User: What surface does this nanobody cover on its target, Usher syndrome type-1G protein?

Target: ETSPLETFLASLHMEDFAALLRQEKIDLEALMLCSDLDLRSISVPLGPREKILGAVRRRRQAMERPPALEDTEL

Starting nanobody: EVQLQESGGGLVQAGGSLRLSCAASGSTISDYNNGWYRQAPGKQREVVAVIIHKGRTLYVDSVKGRFTISRDNAKNTVYLQMNSLKPEDTAVYYCNVRLDDYGYEEEWGKGTLVTVSS

Backbone model:
Amino acid sequence: ETSPLETFLASLHMEDFAALLRQEKIDLEALMLCSDLDLRSISVPLGPREKILGAVRRRRQAMERPPALEDTEL
Amino acid sequence: EVQLQESGGGLVQAGGSLRLSCAASGSTISDYNNGWYRQAPGKQREVVAVIIHKGRTLYVDSVKGRFTISRDNAKNTVYLQMNSLKPEDTAVYYCNVRLDDYGYEEEWGKGTLVTVSS
């Protein structure tokens, strides 16, 4: 069973950080908002922080493109 | 079952303020991560702010210093205080609760429209 967070980390070869992020209750949605300082505060080393933050930046940029169909059912 | 109801949206002039509320029923939301998301016309829904169950708050860069997420456990309600509003903040705002640590289960509100005019 692979969560969105684990899938994201696997694409970076960072699977080992999944447990740390879950312990801090940082799921993928929260990770999208983390700064360098946030990751440093939970002891993510510099190299991994740079890879994660770079990937977060790329993902946020991709989300700024127009969406496909939107589910508006209430 | 958890149900979420947003309120507080409306029309406001640039520079103004609004406070969004998300009242929850069916579960204690302070046990989970809570978030506010928004979707502007022609864009994908984006995360705006998250409050982690231990109280850490996180914000997208475009709202830092202007928006504050908070939670009132006695009312089972999460808030988004929006100050110094700009036209680019115009969107439907949704609240969300993450019901597991893996991100598979979540509940969404129906959304509340915020329109910021210049």

Advisor: It covers the target's Lys25–Asp27 loop and the flanking helices, including Glu29, Ala30 and Leu33, and reaches Asp38 and the N-terminus. Numbering runs sequentially along each chain, with no antibody scheme. Every structure and binding outcome here is computed, and none is measured.

User: What does Ile52Leu + Leu58Phe do in CDR2?

Advisor: Predicted binding is weaker, so the starting nanobody remains the working design. Binder Ile52 originally rests against target Lys25, and binder Leu58 against target Ala30, Leu33, Cys34 and Asp38. The variant cannot be placed reliably, so its contacts offer no explanation.

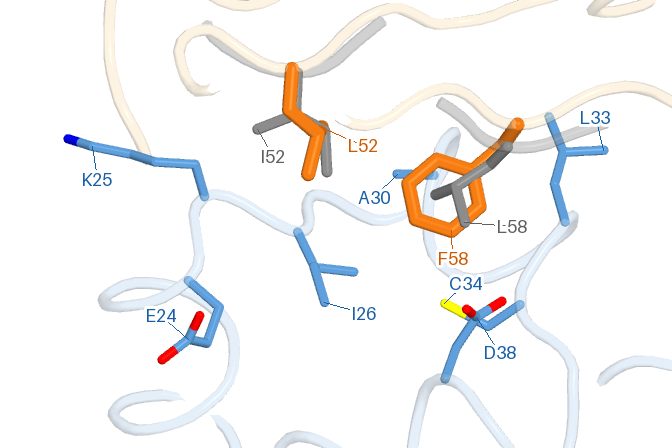
Ile52Leu + Leu58Phe near target Lys25, Ala30 and Leu33, with old side chains gray, new ones orange and target residues blue. Throughout, dashed lines are the polar contacts of just the one model drawn; only those that persist from model to model count as bonds in the text.

User: And Ile52Leu alone?

Advisor: Predicted affinity is about the same, and the substitution is not kept. Contact shifts from target Lys25 to Ile26, while binder Tyr102 leaves target Arg22. This suggests that the pair suffers from the bulky phenylalanine, alone or in combination.

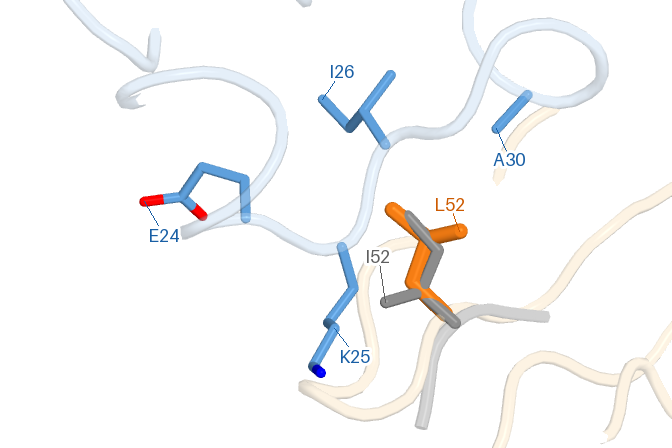
Ile52Leu beside target Lys25 and Ile26.

User: What about Tyr102Asn in CDR3?

Advisor: Predicted binding hardly changes, so tyrosine stays. Its ring lies against target Ser3 and Arg22, whereas asparagine reaches only Ser3. The Arg22 contact therefore seems dispensable.

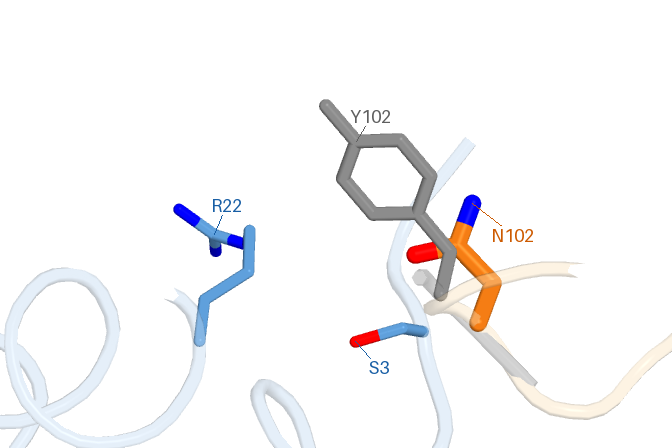
Tyr102Asn with target Ser3 and Arg22.

User: How does Gly103Asn fare?

Advisor: It is expected to bind about equally well and is not adopted. Neither residue holds a consistent target contact. Elsewhere, binder Tyr104 gains contact with target Pro4, while binder Asp101 loses its salt bridge to target Lys25 and approaches the target's similarly charged Asp27. These shifts may be minor or may cancel.

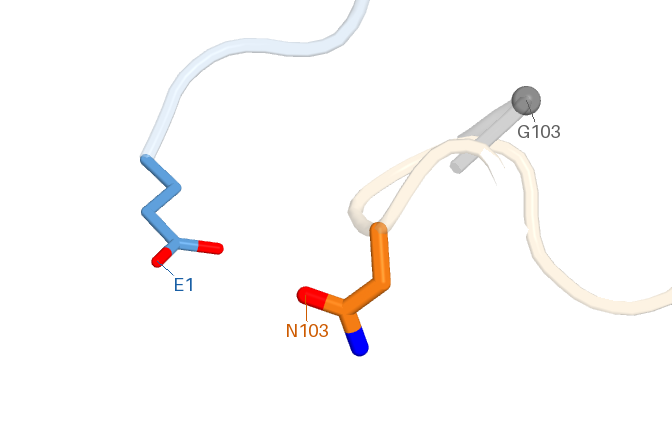
Gly103Asn with target Glu1, the old binder superimposed on the new pose.

User: What happens with Arg98Gln?

Advisor: Predicted affinity decreases sharply, and arginine stays. In CDR3, binder Arg98 forms salt bridges with target Asp27 and Glu29. With neutral glutamine, no dependable pose emerges, which suggests that this acidic patch needs a positive partner.

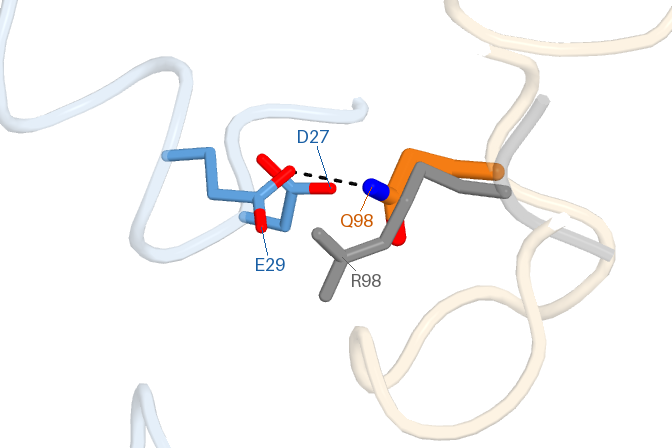
Arg98Gln with target Asp27 and Glu29.

User: And Asp101Leu?

Advisor: Predicted affinity holds level, leaving the working design unchanged. The salt bridge to target Lys25 gives way to packing against the same residue. Lysine has a hydrocarbon stem beneath its charged tip, which may let it accept either partner.

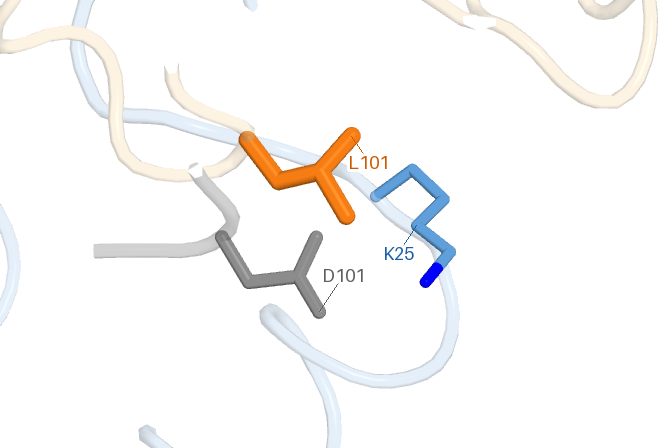
Asp101Leu beside target Lys25.

User: What does His53Gly + Gly103Glu do?

Advisor: The pair is predicted to stabilize the complex, and this variant becomes the working design. Binder His53 leans on target Lys25, which glycine only grazes, and binder Ile52 now also reaches target Ile26.

Where binder Gly103 has no lasting contact, glutamate lies against target Pro4, Asp27 and Leu28 and hydrogen-bonds to the Leu28 backbone. That bond may outweigh the repulsion from Asp27, but neither substitution is tested alone, so neither can take the credit.

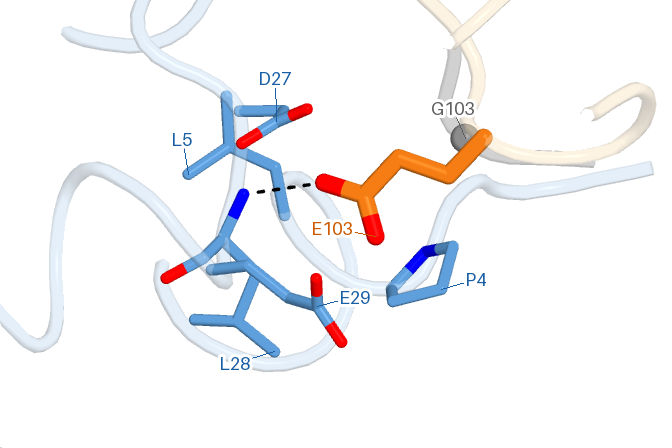
Gly103Glu among target Pro4, Asp27, Leu28 and Glu29.

User: How about Arg56Asn in CDR2?

Advisor: This variant is expected to be a weaker binder and is set aside. In the working design, Arg56 forms a salt bridge with target Glu24 and a hydrogen bond with target Ser41. Asparagine keeps neither, probably because it is short and uncharged. Binder Ile52 also loses target Ile26.

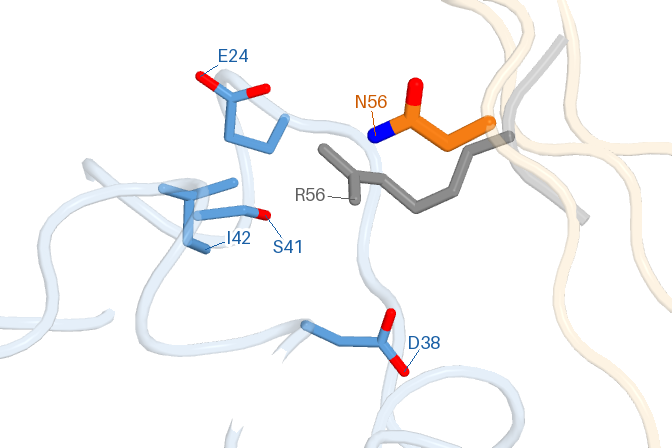
Arg56Asn with target Glu24, Asp38 and Ser41.

User: What follows from Gly53Tyr?

Advisor: Predicted binding is weaker, so glycine stays. Tyrosine makes fuller contact with target Lys25, and binder Tyr102 gains a hydrogen bond to target Arg22. However, binder Ile52 and Glu103 lose their packing against target Ile26 and Leu28, respectively. A ring here may keep other residues from settling against the target.

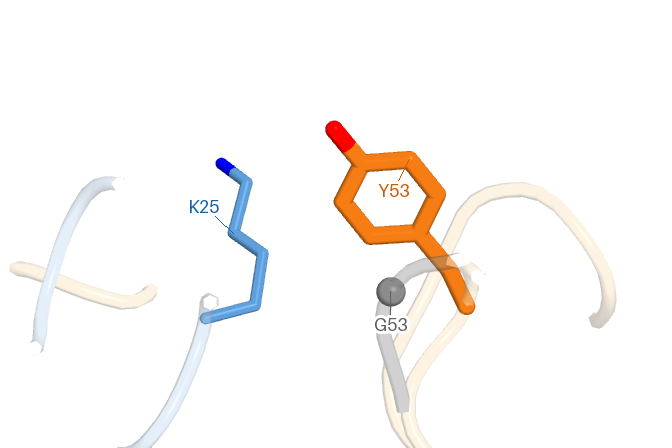
Gly53Tyr beside target Lys25.

User: And Tyr102Arg?

Advisor: Predicted affinity is essentially unchanged, and tyrosine is retained. Arginine gives up target Ser3 and gains a salt bridge to target Glu6, but sits against the target's positive Arg22. Binder Asp101 trades its bridge to target Lys25 for contacts with target Ser3 and Leu5, and binder Glu103 moves off target Asp27. The gains and losses appear to balance.

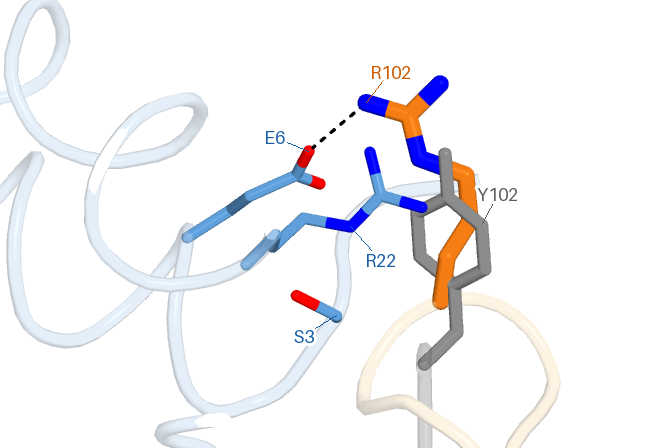
Tyr102Arg with target Ser3, Glu6 and Arg22.

User: What does Asn33Tyr do in CDR1?

Advisor: It is predicted to destabilize the complex and is dropped. Binder Asn33 hydrogen-bonds to the backbone of target Lys25, whereas tyrosine only brushes target Asp27, Glu29 and Ala30. Binder Glu103 also loses its hydrogen bond and packing with target Leu28. A small amide probably fits against this loop in a way the large ring cannot.

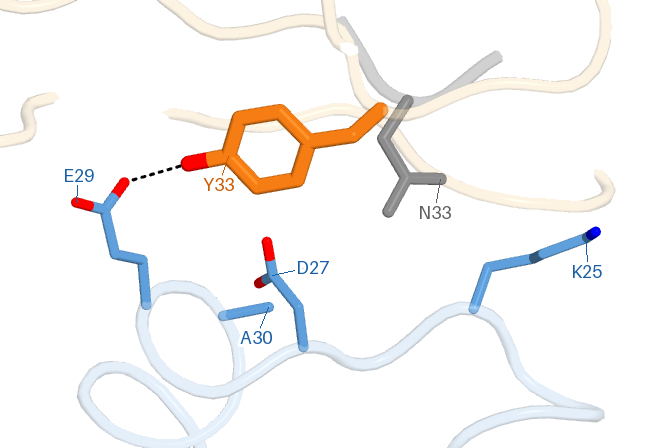
Asn33Tyr near target Lys25, Asp27, Glu29 and Ala30.

User: What about Ile52Leu on the current working design?

Advisor: Predicted affinity increases, and leucine is carried forward. Both side chains touch target Lys25 and Ile26, so the contacts do not explain the gain. The same substitution is neutral in the starting nanobody, so its value appears to depend on His53Gly + Gly103Glu, perhaps through a subtle change in fit.

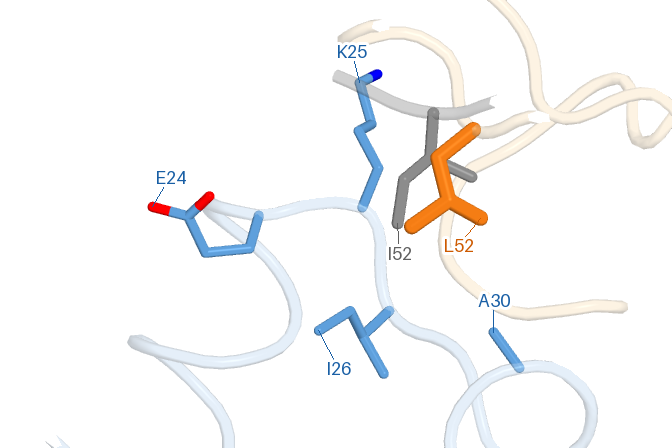
Ile52Leu with target Glu24, Lys25, Ile26 and Ala30.

User: How does Leu58Asn fare?

Advisor: Predicted binding is much weaker, so leucine stays. It covers a largely nonpolar patch of target Ala30, Leu33 and Cys34. Of these, asparagine retains only Leu33, while adding hydrogen bonds to that residue's backbone and to target Asp38. Binder Leu52 picks up target Ala30. Polar groups must shed water to bond at an interface, so the new bonds probably cannot repay the lost hydrophobic cover.

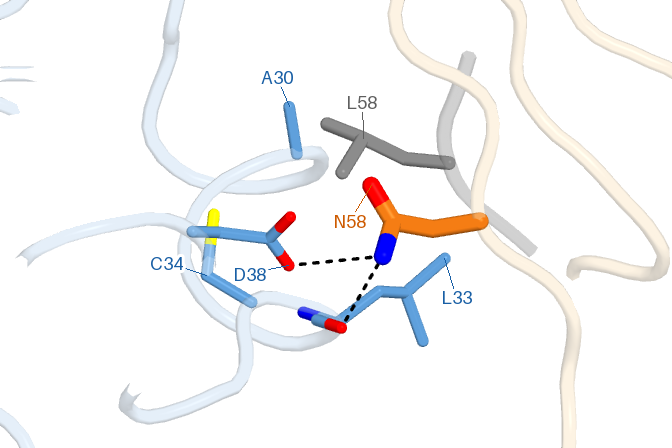
Leu58Asn with target Ala30, Leu33, Cys34 and Asp38.

User: And Lys54Arg + Arg56Ile?

Advisor: Predicted affinity decreases, and neither is kept. At binder position 54, arginine still lies along target Glu24 and Lys25 but lacks lysine's hydrogen bond to the target Gln23 backbone. At 56, the salt bridge to target Asp38 and hydrogen bond to target Ser41 give way to glancing contact with target Glu24 and Ile42.

Binder Asp101 also loses its bridge to target Lys25, and binder Glu103 its bond to target Leu28. Arg56Asn makes position 56 a plausible cause, but this variant cannot separate the substitutions.

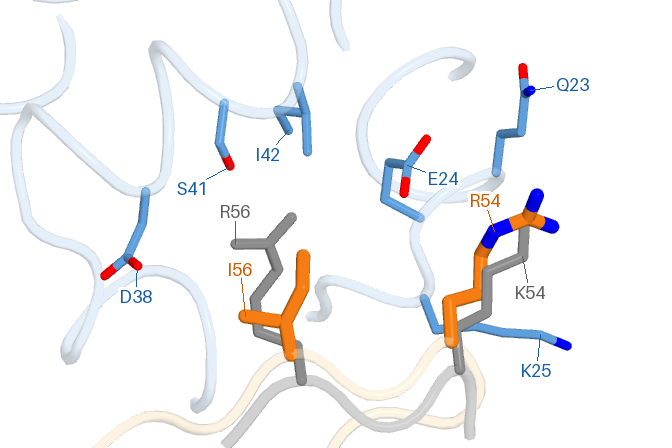
Lys54Arg + Arg56Ile near target Gln23, Glu24, Asp38 and Ser41.

User: What happens with Arg98Lys?

Advisor: This variant is expected to be a stronger binder and becomes the working design. Lysine preserves arginine's salt bridge to target Glu29. Meanwhile, binder Glu103 gains a hydrogen bond to that residue's backbone, and binder Tyr104 meets target Ser3. Taken with Arg98Gln, this suggests that the charge matters, while the smaller cation may let CDR3 settle better.

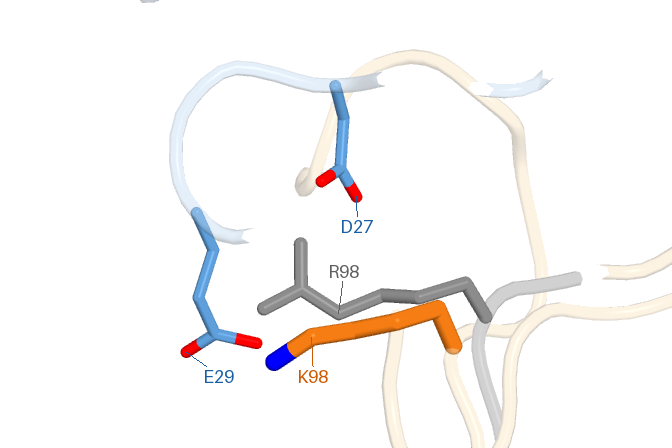
Arg98Lys with target Asp27 and Glu29.

User: What about Arg56Gln?

Advisor: It is predicted to destabilize the complex, so arginine remains. Here binder Arg56 forms salt bridges with target Glu24 and Asp38 and hydrogen-bonds to target Ser41, while glutamine merely skims Asp38. Binder Lys54 gains a bridge to target Glu24, but binder Leu58 loses target Cys34. Even a longer amide seems unable to replace arginine's charge and reach.

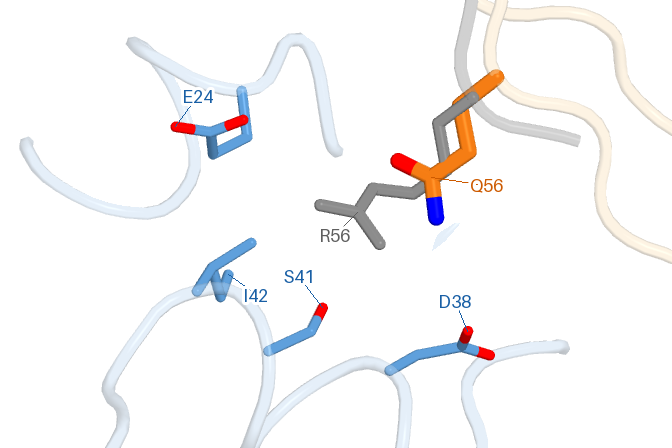
Arg56Gln with target Glu24, Asp38 and Ser41.

User: Which design comes out best overall?

Advisor: The one carrying Ile52Leu + His53Gly + Arg98Lys + Gly103Glu. Its predicted binding is far stronger than the starting nanobody's, and its interface is modelled with confidence.

Final nanobody: EVQLQESGGGLVQAGGSLRLSCAASGSTISDYNNGWYRQAPGKQREVVAVILGKGRTLYVDSVKGRFTISRDNAKNTVYLQMNSLKPEDTAVYYCNVKLDDYEYEEEWGKGTLVTVSS

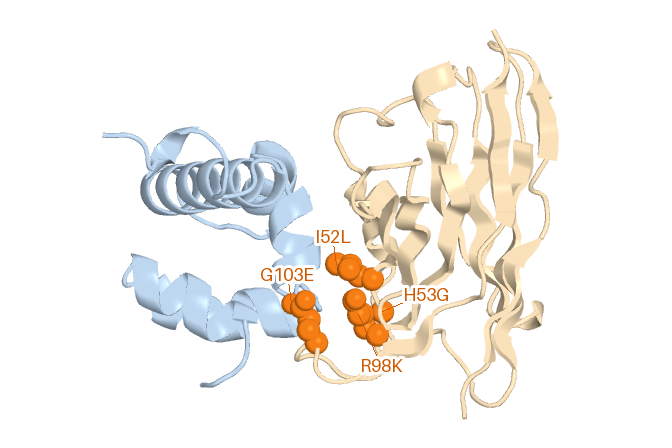
The whole final complex, with the target pale blue, the binder pale orange and side chains that differ from the start as orange spheres.

User: So what does this target want from a binder?

Advisor: The predictions favor positive side chains facing its acidic residues: lysine at binder position 98 for target Glu29, and arginine at 56 for target Glu24 and Asp38. They also favor leucine at binder position 58 over target Ala30, Leu33 and Cys34. In the binder's framework, Val47 and Val50 meet target Leu33 and Tyr37 bonds to target Glu29, though no variant tests them.

Around the target's Lys25 loop, the favored binder has a small hydrogen-bonding Asn33, plus Leu52 in the company of Gly53 and Glu103. That glutamate bonds to the backbone of target Leu28 and Glu29, although its benefit is seen only together with Gly53. Binder positions 101 and 102 tolerate the substitutions tried.

The predictions argue against neutral replacements at binder positions 56 and 98, tyrosine at 33 or 53, and asparagine or possibly phenylalanine at 58. Above all, they favor keeping the target's acidic residues paired and its nonpolar patch covered, even when a substitution offers new hydrogen bonds.